Target, response regulator receiver protein: MATILIADDDPVTRTTLSIMLEDEDHEVYEAADSAETLDLLETTEPHVVFMDMVLPDCEAGEGITRVRRAAPAVTIIAMTGQPDTARFSAMARDAGCKECLIKPFEKNRVLALTRKVLAARGHKV

Starting binder: MSEEERRGLEEVTRMFEEARASGRVYSREELRELLREMLRRIDAAKLIAVAQRYFRELKEEAERRAQ

Predicted complex (target, then binder):
Amino acid sequence: MATILIADDDPVTRTTLSIMLEDEDHEVYEAADSAETLDLLETTEPHVVFMDMVLPDCEAGEGITRVRRAAPAVTIIAMTGQPDTARFSAMARDAGCKECLIKPFEKNRVLALTRKVLAARGHKV
Amino acid sequence: MSEEERRGLEEVTRMFEEARASGRVYSREELRELLREMLRRIDAAKLIAVAQRYFRELKEEAERRAQ
């Protein structure tokens, strides 16, 4: 069990991820933009943040930079979509994010990546 | 696409069409439960694609009615 924060402005994507992760007994919080993400970082202290590369209140990739500055110990999984998948994946890596989830994503990929990240943090997964 | 996946997609599409036809406003919790049921029938990637199309069509329809 871990605390996970999902930052995505698409309510269906956000809710779908929440459902998948809550079904794995994680505690899940949701944010629609980077400002809300930063507020929740302070109050929920998540282990993992799923962070969309494109959010309505900042430049692409800027949300990752803000989260890393505010909570350096958090593991960030960048979320990137088409058609700019390669560009946004590279931007996430340059911002210091080692893990990327490509939209449209499958449940198996989401759960496997989450387990990988938590195992690297020393959680029993 | 497998027959099970095709059947699941058809059912999810019908569920969206029924929601649209009802004119009902779903609460956050009601929408969550609807999406949970849909996820039992199709994969997340397919659900997100269908839902994005559905909400786009609703927005376009509402804009036409406001004219």

None of these binders was made or assayed; all structures and effects on binding are computed predictions.

## Mutant 1: R28D and I42V

Together, R28D in the binder's helix 2 and I42V in the following loop were predicted to stabilize the complex. R28 had sat near the like charge of target R14, whereas D28 made no lasting target contact, nor did either residue at position 42. Nearby, binder D43 gained a hydrogen bond to the backbone of target K107, and binder A44 settled against target M20. Relief of repulsion may have helped, but neither substitution was tried alone. This mutant became the parent, the best design so far and the basis for the next comparison.

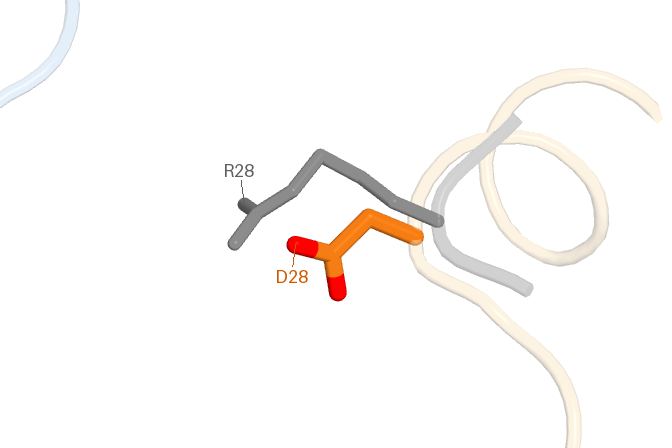
R28D, with no target residue near enough to draw; close-ups show the old side chain in gray, the new one in orange and target residues in blue. Each close-up shows one of several predicted models, with close polar atoms joined by dashes; only those that persist from model to model count as bonds in the text.

## Mutant 2: D43T

The loop substitution D43T was predicted to destabilize the complex and was dropped. Aspartate had rested against target E106, despite their shared charge, while bonding to the target's K107 backbone. Threonine only grazed E106. Binder L35 gained contact with target V12, but binder A44 left target M20, and binder A45 lost its packing with target P104 and its backbone hydrogen bond with F105. Aspartate may therefore have helped seat the whole loop.

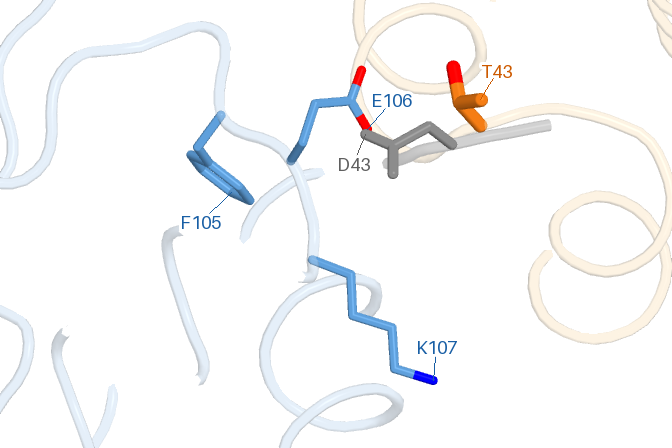
D43T beside target F105, E106 and K107.

## Mutant 3: R32A

R32A, in helix 2, was predicted to destabilize the complex greatly, so the parent stayed. Arginine had lain across target T15 and I19 and formed salt bridges with target E22 and E30. The mutant could not be placed reliably on the target, plausibly because alanine offered neither that reach nor that charge.

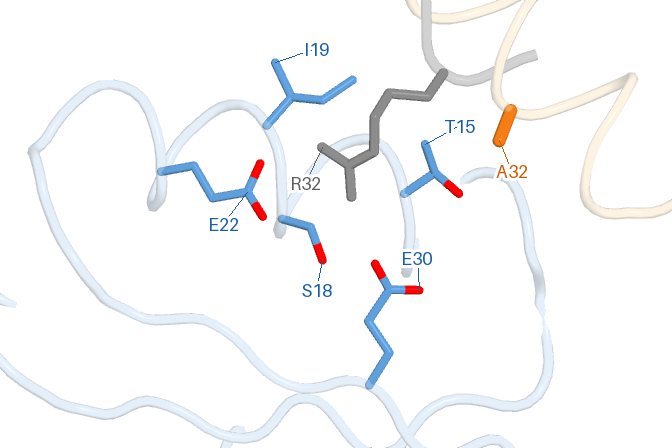
R32A with target T15, S18, I19, E22 and E30.

## Mutant 4: R32F

A large destabilization was predicted for R32F, and it was discarded. No dependable bound arrangement emerged. Phenylalanine could in principle cover target T15 and I19 but could not pair with the glutamates, suggesting that hydrophobic bulk was not enough here.

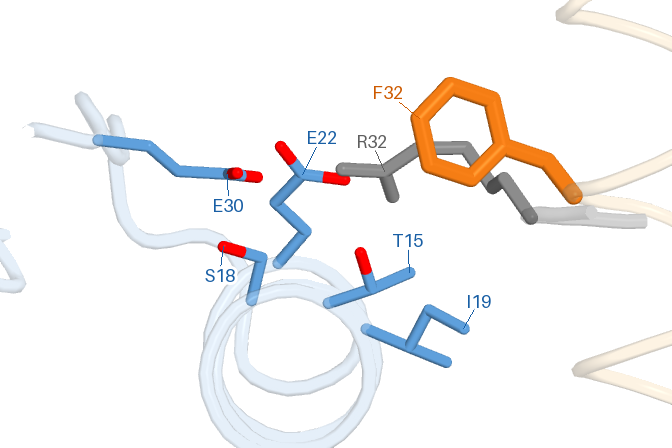
R32F laid onto the parent's pose, with target T15, S18, I19, E22 and E30.

## Mutant 5: A51W

In helix 3, A51W was predicted to destabilize the complex severely. The small alanine had fitted against target V12, while the tryptophan mutant had no well-defined binding mode. The indole may have been too large for the space between the proteins. Alanine was retained.

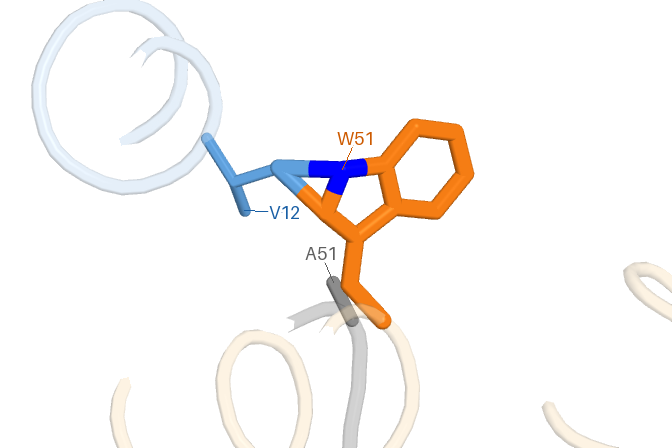
A51W next to target V12.

## Mutant 6: D43S

With D43S in the loop, the complex was predicted to be destabilized, and the parent was kept. Serine made a hydrogen bond to target E106 but gave up aspartate's bond to the target's K107 backbone. Binder A44 and I48 also lost touch with target M20 and V12, respectively. The new bond apparently did not repay these losses.

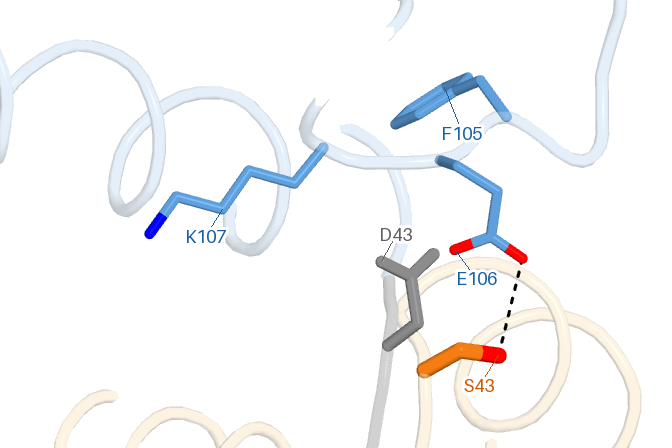
D43S with target F105, E106 and K107.

## Mutant 7: Q52L

The helix 3 substitution Q52L was predicted to destabilize the complex strongly and was not kept. Glutamine had touched target D10 and hydrogen-bonded to it; with leucine, the binder's placement became uncertain. Leucine cannot donate that bond, and may have left the carboxylate unpartnered beside a nonpolar side chain.

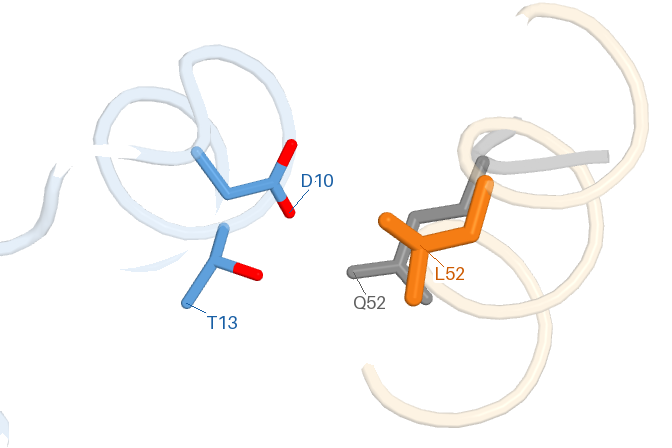
Q52L overlaid on the parent's pose, with target D10 and T13.

## Mutant 8: R32Y

For R32Y, the prediction was a greatly destabilized complex, and arginine stayed. There was no trustworthy bound structure to inspect. Tyrosine adds a hydrogen-bonding hydroxyl to the aromatic ring, but this seemed no replacement for a flexible, positive side chain reaching target E22 and E30.

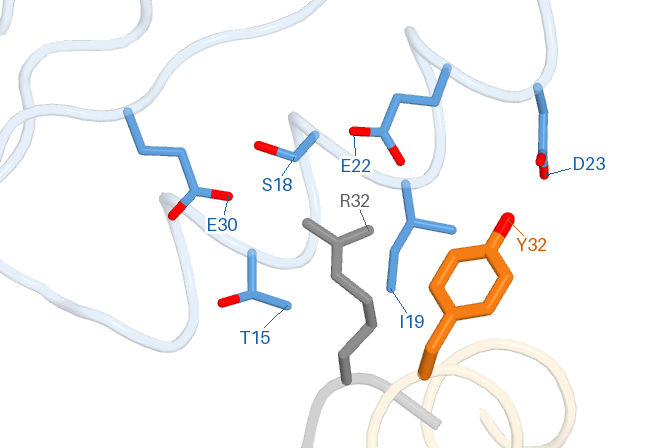
R32Y laid onto the parent's pose, with target T15, S18, I19, E22, D23 and E30.

## Mutant 9: D43N

D43N was predicted to destabilize the complex, leaving the parent unchanged. Asparagine merely brushed target E106 and lacked the bond to the target's K107 backbone, and binder A44 again parted from target M20. Since asparagine is close to aspartate in size and shape, the carboxylate itself probably mattered in this loop.

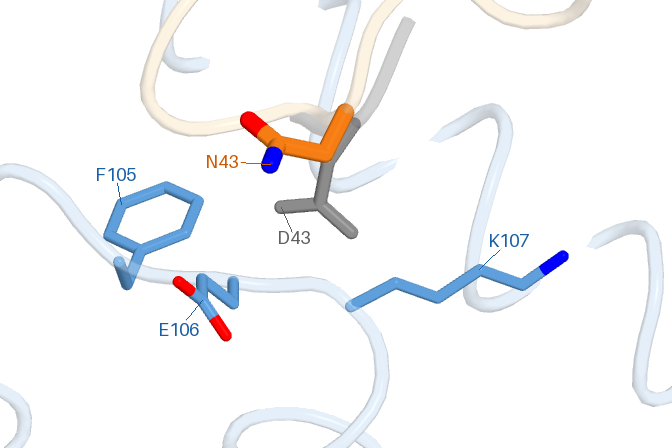
D43N near target F105, E106 and K107.

## Mutant 10: L35F

L35F, in helix 2, was predicted to stabilize the complex. Leucine had packed against target T15, and phenylalanine kept that contact while extending to target V12. The larger ring probably covered more of the nonpolar surface that these residues, a turn apart, present on the target helix. The mutant became the parent, carrying R28D, I42V and L35F.

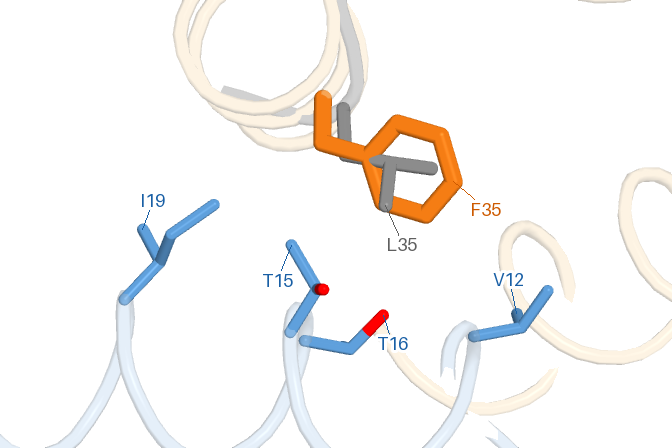
L35F with target V12, T15, T16 and I19.

## Mutant 11: R36Y and L39F

Combining R36Y and L39F in helix 2 was predicted to destabilize the complex greatly, and neither was carried forward. R36 had leaned on target I19 and formed a salt bridge with target D23, while L39 had covered target T16 and I19. The mutant found no reliable placement. Loss of the charge pair, crowding by the rings, or both could have been responsible.

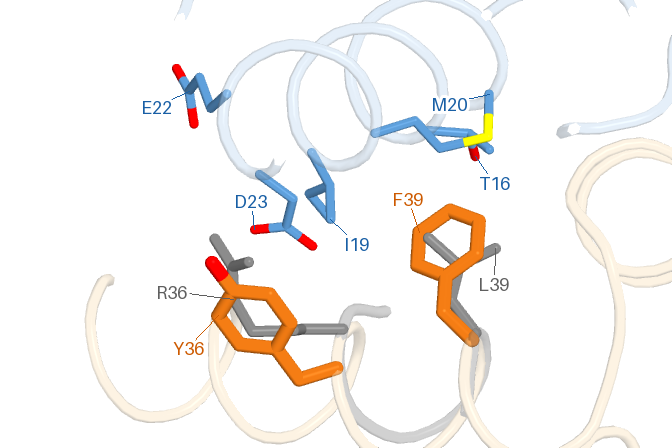
R36Y and L39F overlaid on the parent's pose, with target T16, I19, M20, E22 and D23.

## Mutant 12: D43T

Repeated on the parent containing F35, D43T was predicted to destabilize the complex and was set aside. Contact with target E106 became marginal, and the bond to the target's K107 backbone disappeared. So did binder A44's contact with target M20 and binder A45's backbone bond with target F105. The added packing in helix 2 apparently did not make the loop more tolerant.

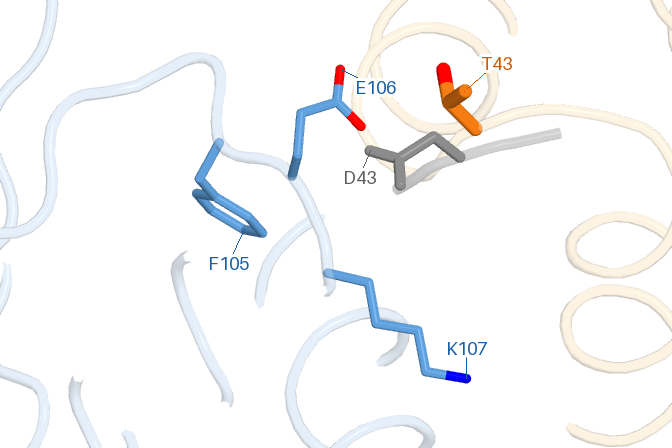
D43T alongside target F105, E106 and K107.

## Mutant 13: R32H and R36E

The helix 2 pair R32H and R36E brought a large predicted destabilization, so both arginines were retained. In the parent, R32 paired with target E22, and R36 paired with target D23 while touching target I19. The mutant's bound position was unresolved. Histidine is shorter and mostly neutral, and glutamate would be expected to repel this acidic patch, but their effects could not be separated.

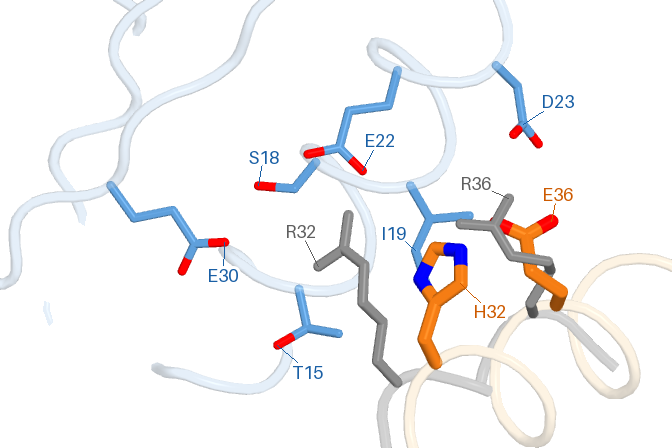
R32H and R36E laid onto the parent's pose, with target T15, S18, I19, E22, D23 and E30.

## Mutant 14: F55Y

F55Y, in helix 3, was predicted to destabilize the complex and was not adopted. Phenylalanine had rested on target V12; tyrosine kept that contact and also reached target P11. The contacts did not explain the result.

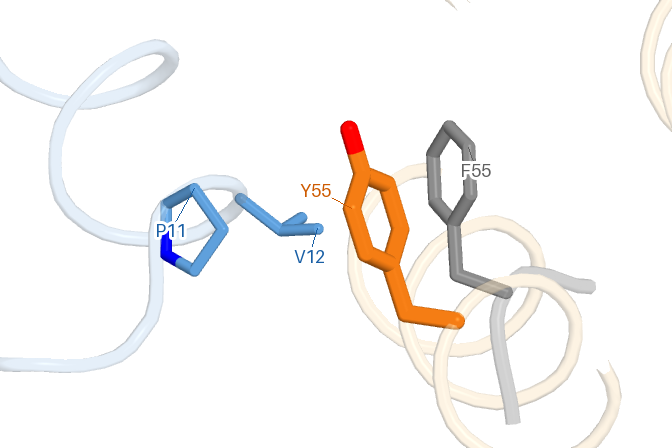
F55Y with target P11 and V12.

## Mutant 15: A44S

The loop substitution A44S was predicted to stabilize the complex greatly, and this mutant became the parent. Alanine had touched target M20, yet serine had no persistent target contact, and the gains lay elsewhere. Binder L39 gained a backbone hydrogen bond to target K107. Binder D43 left target E106 and exchanged its earlier bond to K107 for one between the two backbones, while binder F35 traded target V12 for T16. Serine may have acted indirectly, favoring a loop conformation that fitted better around target K107.

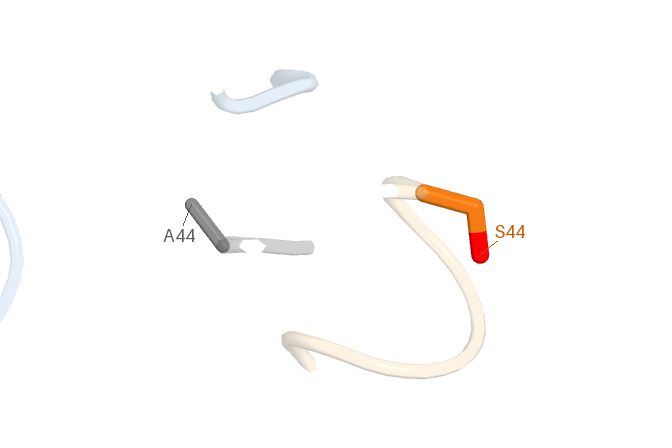
A44S with the old binder laid onto the new pose and no target residue close enough to draw.

## Mutant 16: F55Y

On the parent containing S44, F55Y was predicted to leave the stability of the complex about the same, and phenylalanine stayed. Either ring packed against target V12 and T15, so the hydroxyl appeared to add little. The contrast with mutant 14 suggested that a substitution's cost can depend on how the rest of the binder sits.

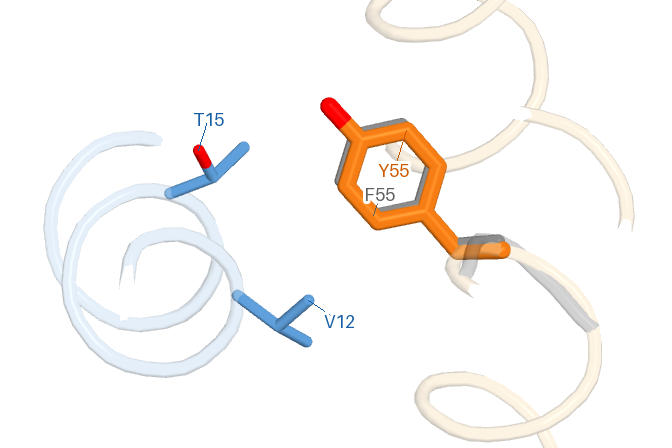
F55Y with target V12 and T15.

## Mutant 17: R32M

R32M was predicted to destabilize the complex severely and was rejected. Arginine had touched target I19 and paired with target E22, whereas methionine contacted only target T15. Binder F35 also lost target T16 and I19, and binder L39 lost its backbone bond to target K107. Since a long, flexible, neutral side chain fared poorly, as alanine and the aromatics had, arginine's charge probably helped hold helix 2 in position.

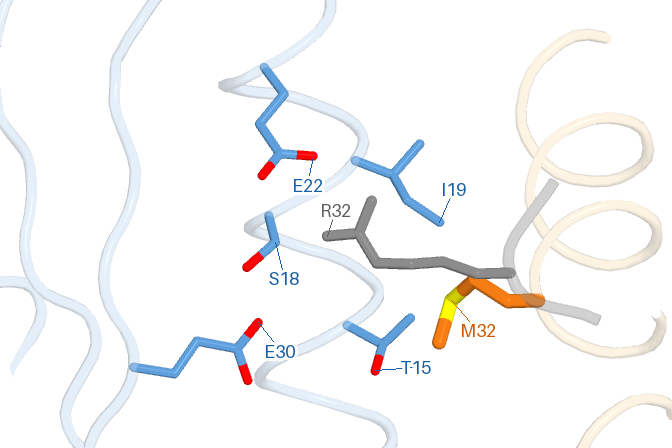
R32M with target T15, S18, I19, E22 and E30.

## The final design

The best design overall was mutant 15, carrying R28D, L35F, I42V and A44S. Together these were predicted to stabilize the complex greatly relative to the start, with a confidently modelled interface.

Final binder: MSEEERRGLEEVTRMFEEARASGRVYSDEELRELFREMLRRVDSAKLIAVAQRYFRELKEEAERRAQ

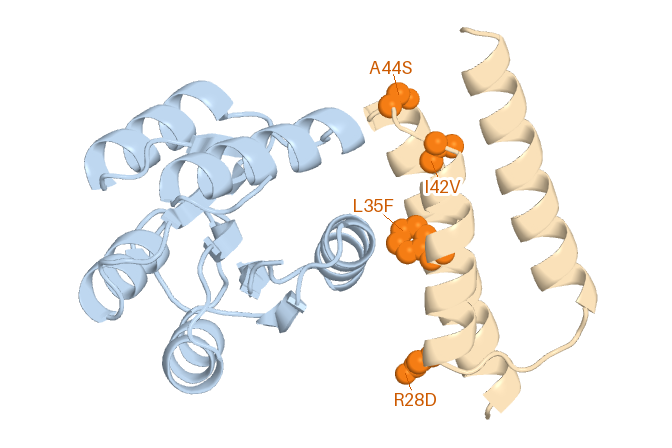
The whole final complex, with the target in pale blue, the binder in pale orange and side chains that differ from the start as orange spheres.

The predictions favored a binder whose helix 2 combined hydrophobic packing with positive charge. Binder F35 and L39 covered the target's T15, T16 and I19 patch, with phenylalanine preferred over leucine at 35. Beside them, binder R32 paired with target E22, R36 with E22 and D23, and R40 with D23. In the loop, the preference was for serine at 44 and aspartate at 43, which ended up making both a backbone bond and a salt bridge with target K107. Binder L39 and V42 made backbone bonds to that lysine too.

On helix 3, binder A45 met target P104 and F105, and binder I48 met target M20, E106 and K107, though neither nonpolar residue was varied. The predictions favored a small residue at 51, a polar glutamine at 52, which finally bonded to target T16, and phenylalanine at 55 over target V12 and T15. Binder R56 supplied a salt bridge to target D10.

They argued against removing the charge at binder 32 or 43, placing tryptophan at 51 or leucine at 52, and making either double substitution that replaced R36. Tyrosine at 55 offered no predicted gain. A positive charge near target R14 may also be worth avoiding, although its removal was only tried alongside another substitution.